# Shaping a minibinder against a cytosine deaminase

A tryptophan sits on a strand of this target, a cytosine deaminase from Euryarchaeota, among leucine, isoleucine and valine side chains and close to an arginine. A helical minibinder of 64 residues is modelled against that surface. Every structure and outcome here is computed, and none comes from a binding measurement.

Target sequence: MDIFMRAAINEALEGLSEGGVPIGAVLVEGGRIIGRGRNRRVQDRDQLLHAEMDCLRHARLTGGYHNTILYSTLMPCYLCAGAMVQFGIKKVVVGEARSAPAALEFMQSHGIEVVDLDLPECKEMMQRYTSENKELWEHFLSELNPDLLQPDNSISLRHDLRPGDVGYITYLHGILYPPQHGWDHTFDSYVAIPLAEFAKRSRPNERIWIVESDGRIGGSVAIVEFSREEAQLRWLLLHPDLRGRGIGRDTPRSSSGRLTAFLRQPGSINRWASRRRKM

Starting binder: MEEFFSDPFFEQLREVSGPAGALAFIFFMLLGPNKSEEEIREFFEEMKKAKTAEEIIKVVDKYL

Modelled complex:
């Protein structure tokens, strides 16, 4: 485990021992911890004293925030994300992102690099606290704008093709697949030509679904007719940013486990996909 | 292709038979929170039976 994230976890655990919400943070400059903090909402009765804010107010800066990295056990909310944007913190490393509403897209839209380590220790620490302090935690959440208590931002499916879709789906295939397989630019043609032909012909027994997140295409999948008796799955893509989102209150791991047990049957998509999608 | 399926949620796709099963898994992953476990089970059972593109789309339209 990263020594800086360990330090942030230790701040969270110290906060927990004080009866507080177990969220901790450290600020790092030049490989050295220059600030530490923990959530003090309970201890100090101050709903503005998030771990990140407590950390920043104690920091011993030498030249401002531009060359610092913030480590937090939990993804920053909008309050703390605003401070990071305002002061020009360029990188944030978090232990987990699921226990409370967070401002990931806000930080990313302002050029902040956000790394989510998705650590079981951080998630379990918060889950234990919230389950053992359910009434208090629900009270804290009730003070938030209700719009922030929604699940992950809207993920939707559509199946109409719009101007730009063919190009953008081709683009996503071209950037997500080749780096991991050592493929070159000819993969774009492999995708683009049949996708363009599909878009032109518009057959009633074929369909493409477009996965959107916040009005942007994040994935695709299609069913096309291979024969009167067989379908073919084409243009399967899901952007990595969507893989850990949108499964409700069940964790993706838990939901995946139940699905695996249900779907464990003969045959394999890999055999099917390998025959149809050779490169 | 293999790395796109190496994510824990997509490793399941290697064990699923045919395009209908893969599609059902993808849609469950994306939309599952909005459906009861009984609806999900029924969806997967009907998708397992669908073989043609027309049948697959019909099942999808029934549940989505």
């Amino acid at each position: 485990m990263d020594i800086f994230m360990r330090a942030a976890i230790n701040e969270a655990l110290e906060g927990l021992s004080e009866g507080g919400v177990p969220i901790g943070a450290v600020l790092v400059e030049g490989g050295r911890i220059i600030g530490r903090g923990r959530n003090r909402r309970v201890q100090d009765r101050d709903q503005l004293l998030h771990a990140e804010m407590d950390c920043l107010r104690h920091a011993r800066l030498t030249g401002g925030y531009h060359n610092t990295i913030l480590y937090s056990t939990l993804m920053p909310c909008y309050l703390c994300a605003g401070a990071m944007v305002q002061f020009g913190i360029k990188k944030v490393v978090v232990g987990e992102a699921r226990s409370a509403p967070a401002a990931l897209e806000f930080m990313q839209s302002h050029g902040i690099e956000v790394v989510d380590l998705d650590l079981p220790e951080c998630k379990e620490m918060m889950q234990r606290y919230t389950s053992e302090n359910k009434e208090l935690w629900e009270h804290f959440l009730s003070e938030l704008n209700p719009d922030l208590l929604q699940p992950d931002n809207s993920i939707s499916l559509r199946h109409d093709l719009r101007p730009g879709d063919v190009g953008y789906i081709t683009y996503l295939h071209g950037i997500l697949y080749p780096p991991q397989h050592g493929w070159d630019h000819t993969f774009d043609s492999y995708v683009a030509i049949p996708l363009a032909e599909f878009a032109k012909r518009s057959r009633p027994n074929e369909r493409i679904w477009i996965v959107e997140s916040d009005g942007r295409i994040g994935g695709s999948v299609a069913i096309v007719e291979f024969s009167r008796e067989e379908a073919q799955l084409r243009w399967l893509l899901l952007h990595p940013d969507l893989r850990g989102r949108g499964i409700g209150r069940d964790t993706p791991r838990s939901s995946s486990g139940r699905l695996t047990a249900f779907l464990r049957q003969p045959g394999s998509i890999n055999r099917w996909a390998s025959r149809r999608r050779k490169m | 292709m293999e790395e796109f399926f190496s994510d824990p949620f997509f490793e399941q796709l290697r064990e699923v038979s045919g395009p209908a099963g893969a599609l059902a898994f993808i849609f469950f992953m994306l939309l599952g929170p909005n459906k009861s476990e009984e609806e999900i089970r029924e969806f997967f059972e009907e998708m397992k039976k669908a073989k043609t593109a027309e049948e697959i789309i019909k099942v999808v339209d029934k549940y989505l």

Residues numbered up to 64 belong to the binder, and higher numbers to the target. Initially, binder helix 3 lays L23, F27 and L30 across the target's strands, while helix 5 places V60 against the tryptophan, W209, and D61 beside R207. Each candidate mutates the template, the best design so far.

## Candidate 1

Would R41L/D61E leave binding to the target unaffected?

Prediction: No, binding would drop. The longer glutamate keeps the salt bridge to target R207, and position 41 stays off the interface. However, the binder shifts, bringing A53 against target N205 and losing the backbone hydrogen bond between K51 and target A231. Preserving the charge pair is evidently not enough.

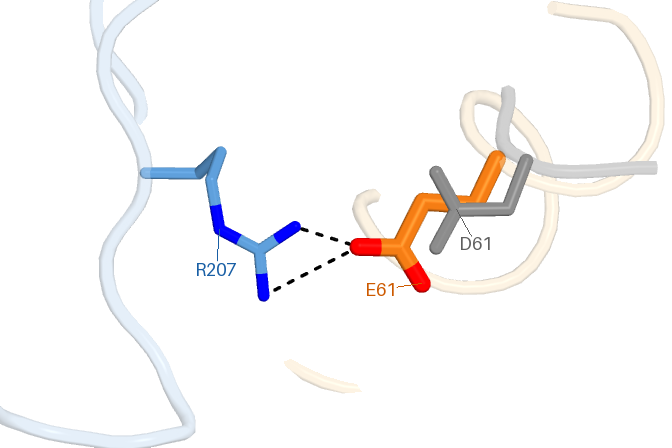
D61E beside target R207, with the old side chain gray, the new one orange and the target blue. In every panel, a dashed line is a polar contact in that particular model; a bond that most other predictions lack is treated as absent in the text.

## Candidate 2

How should F9I/F27G/T52E rank against the template?

Prediction: Below it, with no reliable binding geometry. Glycine removes the ring that covers target L157 and W209 and may loosen helix 3. T52E also puts a negative charge where threonine meets target E229. Either could hurt, whereas F9 has no lasting contact to lose.

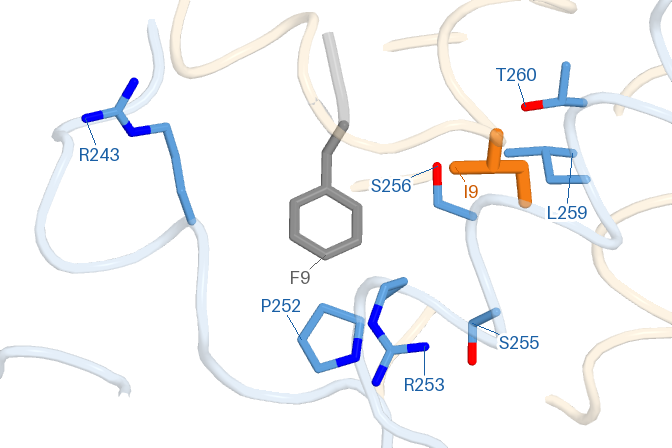
F9I laid onto the template's pose, near target R243, P252, R253 and L259.

## Candidate 3

Is F27H/F28W/E54L worth synthesizing for tighter binding?

Prediction: No, it probably binds worse, and its placement is uncertain. Histidine is more polar than phenylalanine and may suit target L157 and W209 poorly. The other mutations cannot be cleared, although in the template F28 makes no stable contact and E54 only grazes target N205.

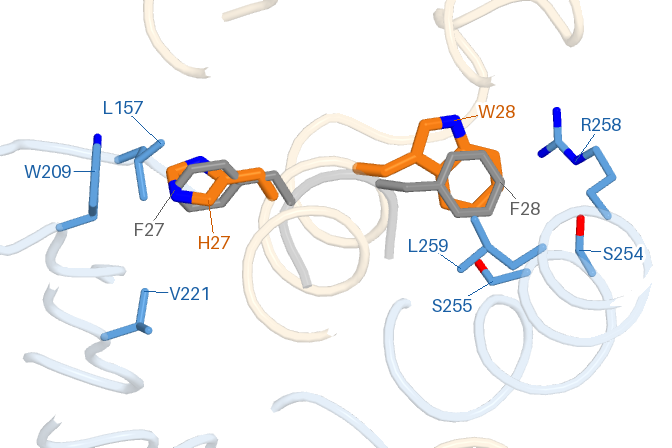
F27H/F28W with target residues including L157, W209, V221 and L259.

## Candidate 4

Is binding indifferent to F10V/F27V/L30N?

Prediction: No, it would weaken. V27 loses touch with target L157 and W209. Polar N30 gives up leucine's hydrophobic patch of target I155, V211 and L238, meeting L157 as the binder moves. Position 10 stays out of contact, so lost nonpolar coverage is a plausible cause.

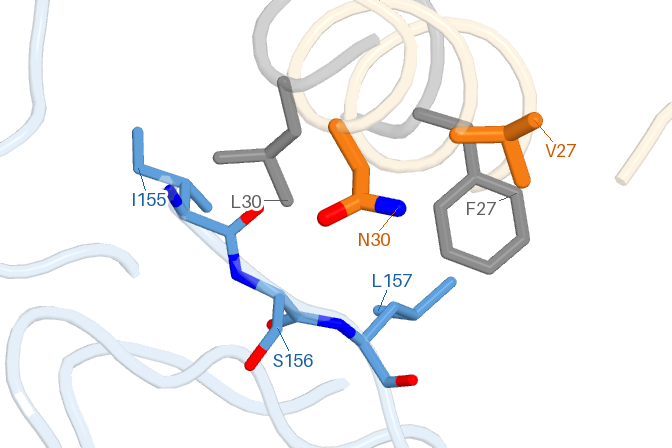
L30N/F27V near target I155, S156 and L157, with the old binder laid onto the new pose.

## Candidate 5

Where does F4I/F44V stand relative to the template?

Prediction: Lower. Neither position holds a steady target contact before or after, and the repositioned binder even adds one between F25 and target F262. The contacts do not explain the decline; the phenylalanines may support the binder's own fold.

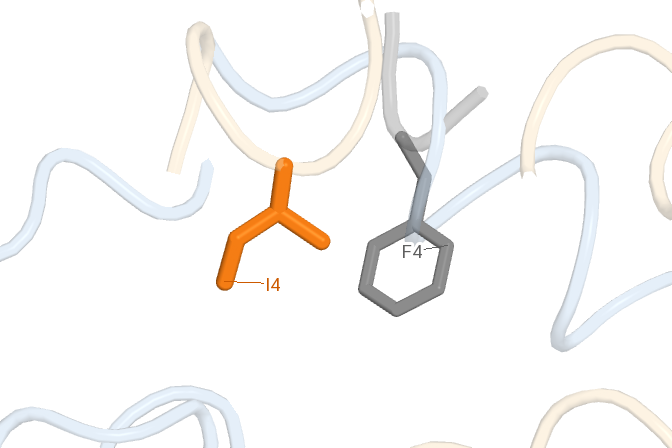
F4I, with the old binder laid onto the new pose and no target residue close enough to draw.

## Candidate 6

Does F10Y/K51Y/I56L merit making for higher affinity?

Prediction: No, weaker binding is likely. Y10 brushes target R243, and L56 retains target I223, but Y51 only skims target residues 229 to 231, without the backbone hydrogen bond. Binder L23 also slips off W209, which may contribute.

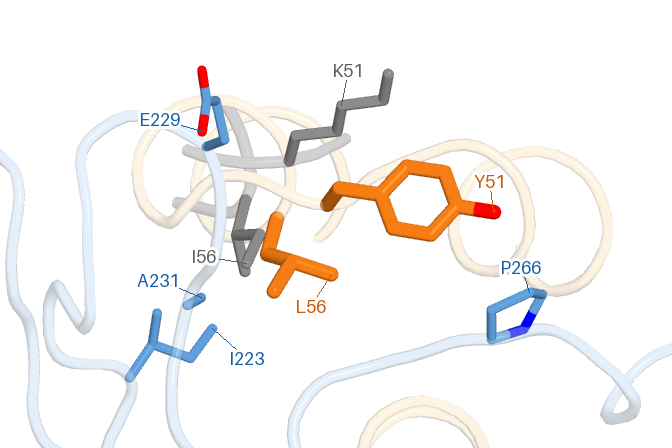
K51Y/I56L with target I223, E229, A231 and P266.

## Candidate 7

Would binding stay the same with L23D/K51Y/I56R?

Prediction: No, it would fall. Leucine 23 lies among target W209, V221, I223 and L233; aspartate retains only L233. R56 brings another charge against target I223 and A231. Y51 keeps the backbone hydrogen bond this time, so the cost of placing charges on a greasy surface is a likelier explanation.

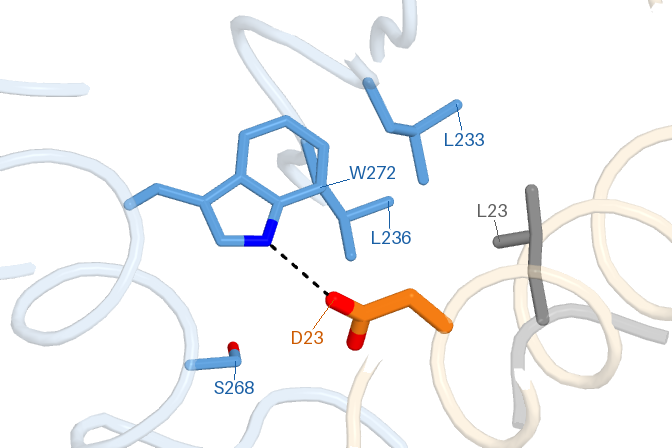
L23D near target L233, L236, S268 and W272, with the old binder laid onto the new pose.

## Candidate 8

How does F9Y/F27A/E45D compare with the template?

Prediction: It ranks below. The binder adopts a different orientation, where the previously unengaged position 9 meets target Y177, L237 and L238 and hydrogen-bonds to the L238 backbone. A27 loses L157 and W209, and position 45 stays uninvolved. The new contacts apparently cannot replace the original arrangement.

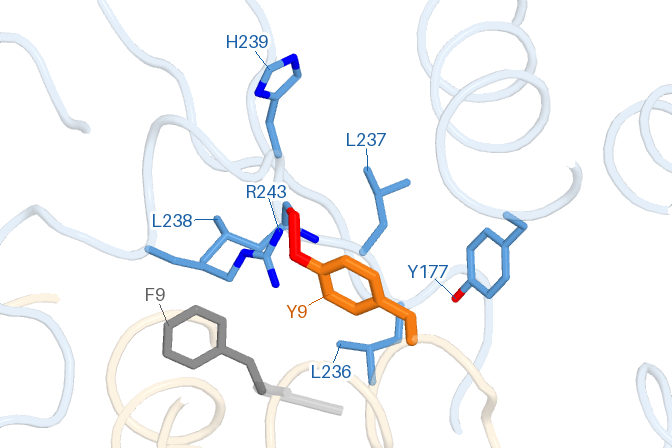
F9Y near target Y177, L237 and L238, with the old binder laid onto the new pose.

## Candidate 9

If tighter binding is the goal, is P33A/I56M worth making?

Prediction: No, it probably binds worse, and no dependable pose emerges. In the template, P33 rests against target G246 and I247, and I56 against I223. Both replacements are more flexible, which might blur the fit, but their effects cannot be separated.

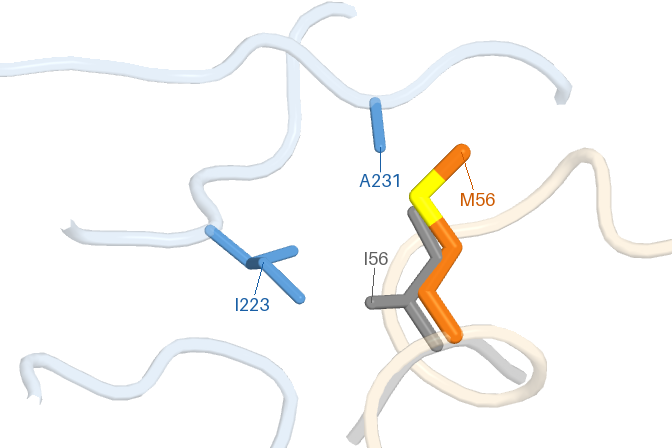
I56M beside target I223 and A231.

## Candidate 10

Would F25Y/F28Y leave binding unchanged?

Prediction: No, binding would rise. Each mutation adds a hydroxyl to a ring on helix 3. The binder shifts, position 25 eases away from target L259 to a light touch, and position 28 still lacks a stable contact. These contacts do not explain the gain, though tyrosine may suit partly exposed positions. This candidate becomes the template.

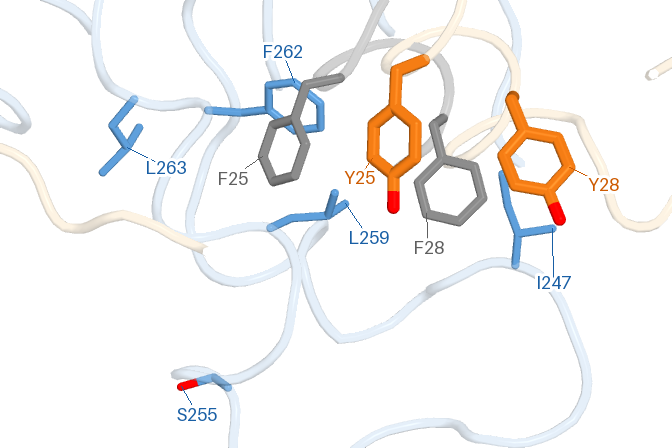
F25Y/F28Y with target I247, S255, L259, F262 and L263.

## Candidate 11

How should D7E/F9D/L30V rank against the template?

Prediction: Below it. The shorter V30 exchanges target I155, V211 and L238 for L157. In the shifted complex, M29 reaches target L238, while F27 loses V221 and L31 loses L157. Positions 7 and 9 stay off the target, but clustered acids could disturb their loop, so valine need not be responsible.

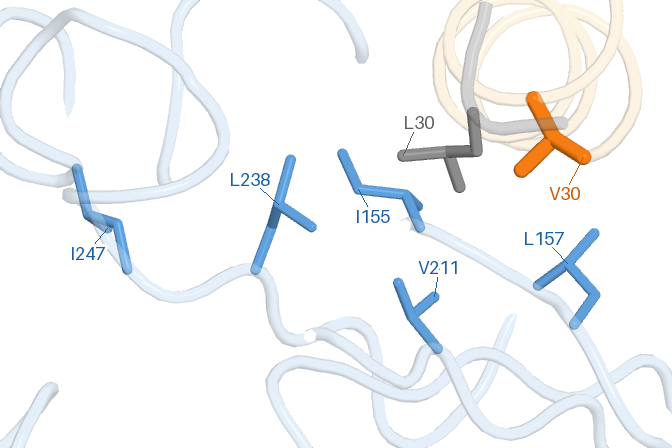
L30V with target I155, L157, V211, L238 and I247.

## Candidate 12

Is A22G/L23V/L30V worth synthesizing for tighter binding?

Prediction: Yes, likely worth it. G22 lightly touches target V221, L233 and L236, V23 retains W209 and I223, and V30 fits against I155, S156, L157 and V211. Binder Y25 and I26 now reach target L238, and I26 also meets V221.

Smaller side chains may let helix 3 settle differently, outweighing the loss of F27's contacts with W209 and V221 and of the K51 hydrogen bond. L30V also appears in candidate 11, so its context seems to matter. All three mutations enter the template.

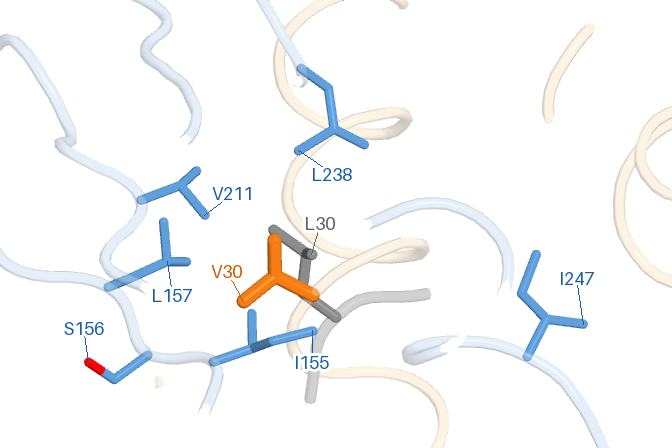
L30V with target I155, S156, L157, V211, L238 and I247.

## Candidate 13

Would K51Y/D61Y have no effect on binding?

Prediction: No, binding would decline. Position 51 moves from a faint contact around target E229 to lie against R275 and R277, and binder S17 gains a hydrogen bond to R275. Y61 contacts target H159 and R207 but, being neutral, forms no salt bridge. That loss may outweigh the additions.

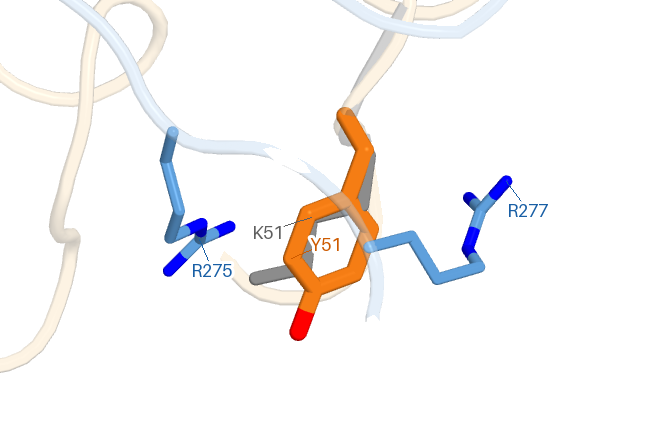
K51Y near target R275 and R277, with the old binder laid onto the new pose.

## Candidate 14

Where does F4W/D7T/D61Y rank relative to the template?

Prediction: Far below it. Y61 again meets target H159 and R207, now with a hydrogen bond to R207 in place of the salt bridge. Both candidates with D61Y fare worse, suggesting that the charge matters. Positions 4 and 7 make no lasting contact before or after, so the contacts leave the steeper fall unexplained.

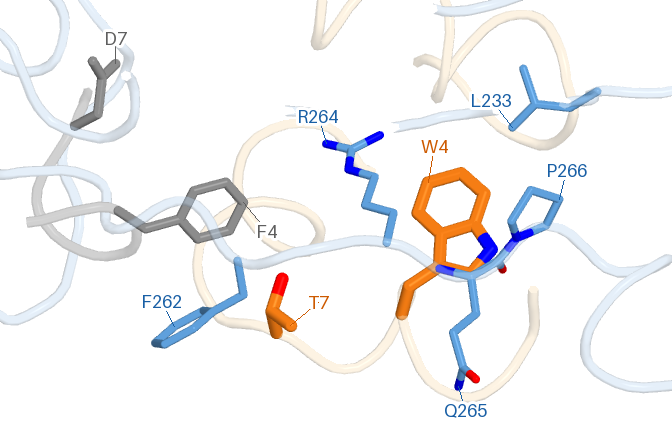
F4W/D7T near target L233, F262, R264, Q265 and P266, with the old binder laid onto the new pose.

## Candidate 15

Does Y28F/P33A/I57F deserve synthesis as a route to higher affinity?

Prediction: No, it probably binds less well. F28 grazes target I247, A33 keeps G246, and F57 adds I223 to isoleucine's contacts with N205, E206, R207 and W209. Yet the binder moves: Y25 and I26 leave target L238, and T52 leaves E229. The bulkier ring may lever helix 3 out of position.

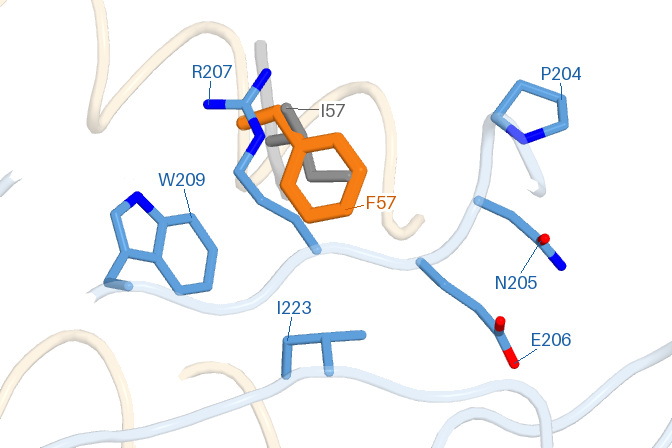
I57F with target P204, N205, E206, R207, W209 and I223.

## Candidate 16

Would M1S/L31M/L64Q leave binding unaffected?

Prediction: No, binding would strengthen. M31 preserves the contact with target L157, while Q64 replaces leucine's nonpolar contact with a hydrogen bond to that residue's backbone. Position 1 stays off the target. Elsewhere, binder R14 gains target F262, Y25 gains L259, and E54 gains N205. An amide plausibly suits this strand edge, though no mutation is tested alone. All three are kept.

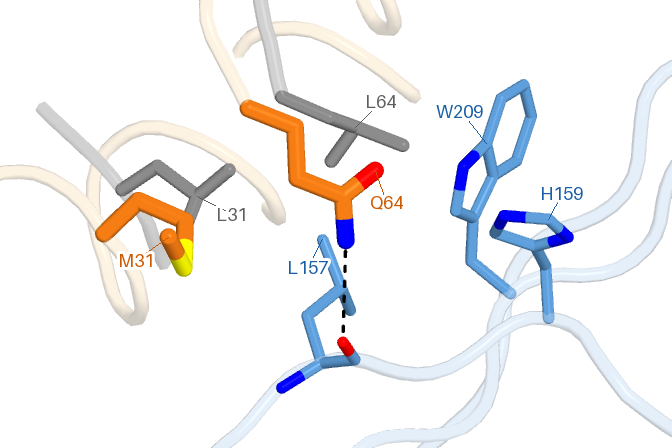
L31M/L64Q with target L157, H159 and W209.

## The resulting design

Candidate 16 is the best overall, with a confidently modelled interface and far better predicted binding than the start. It carries M1S/A22G/L23V/F25Y/F28Y/L30V/L31M/L64Q.

Final binder: SEEFFSDPFFEQLREVSGPAGGVAYIFYMVMGPNKSEEEIREFFEEMKKAKTAEEIIKVVDKYQ

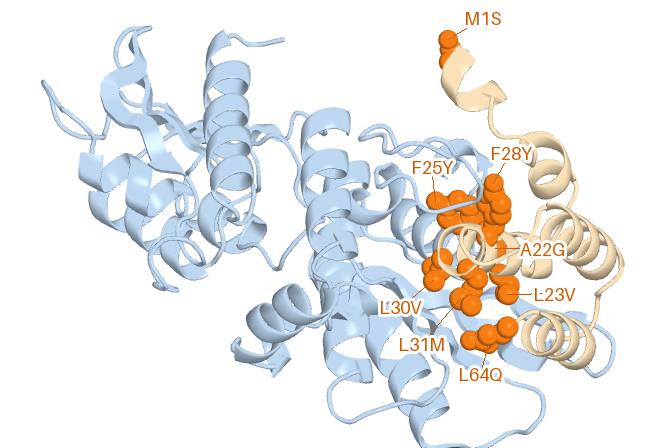
The final complex, with the target pale blue, the binder pale orange and side chains that differ from the start as orange spheres.

## What this target wants

The predictions favor a compact, nonpolar face on binder helix 3: V23 against target W209 and I223, I26 against V221, L236 and L238, and V30 against I155, L157 and V211, with glycine at 22. Larger residues flank this face. Y25 and M29 cover target L238 and L259, M31 meets L157, and Y28 reaches G248 and R249 in the final model. Binder F4, L13 and R14 also gather around target F262.

On helix 5, the models favor aliphatic I56, I57 and V60 over target I223 and W209. They also favor polar partners at the margin, with aspartate 61 for target R207 and glutamine 64 for the L157 backbone.

Since mutations always come in groups, the cautions are inferences. The predictions disfavor charges at 23 and 56, asparagine at 30, a ring at 57, and tyrosine at 51 or 61. Every candidate replacing F27, P33 or F4 also fares worse, although F27 has no steady target contact in the final model. Overall, they favor a close fit along helix 3 over extra contacts that come with displacing it.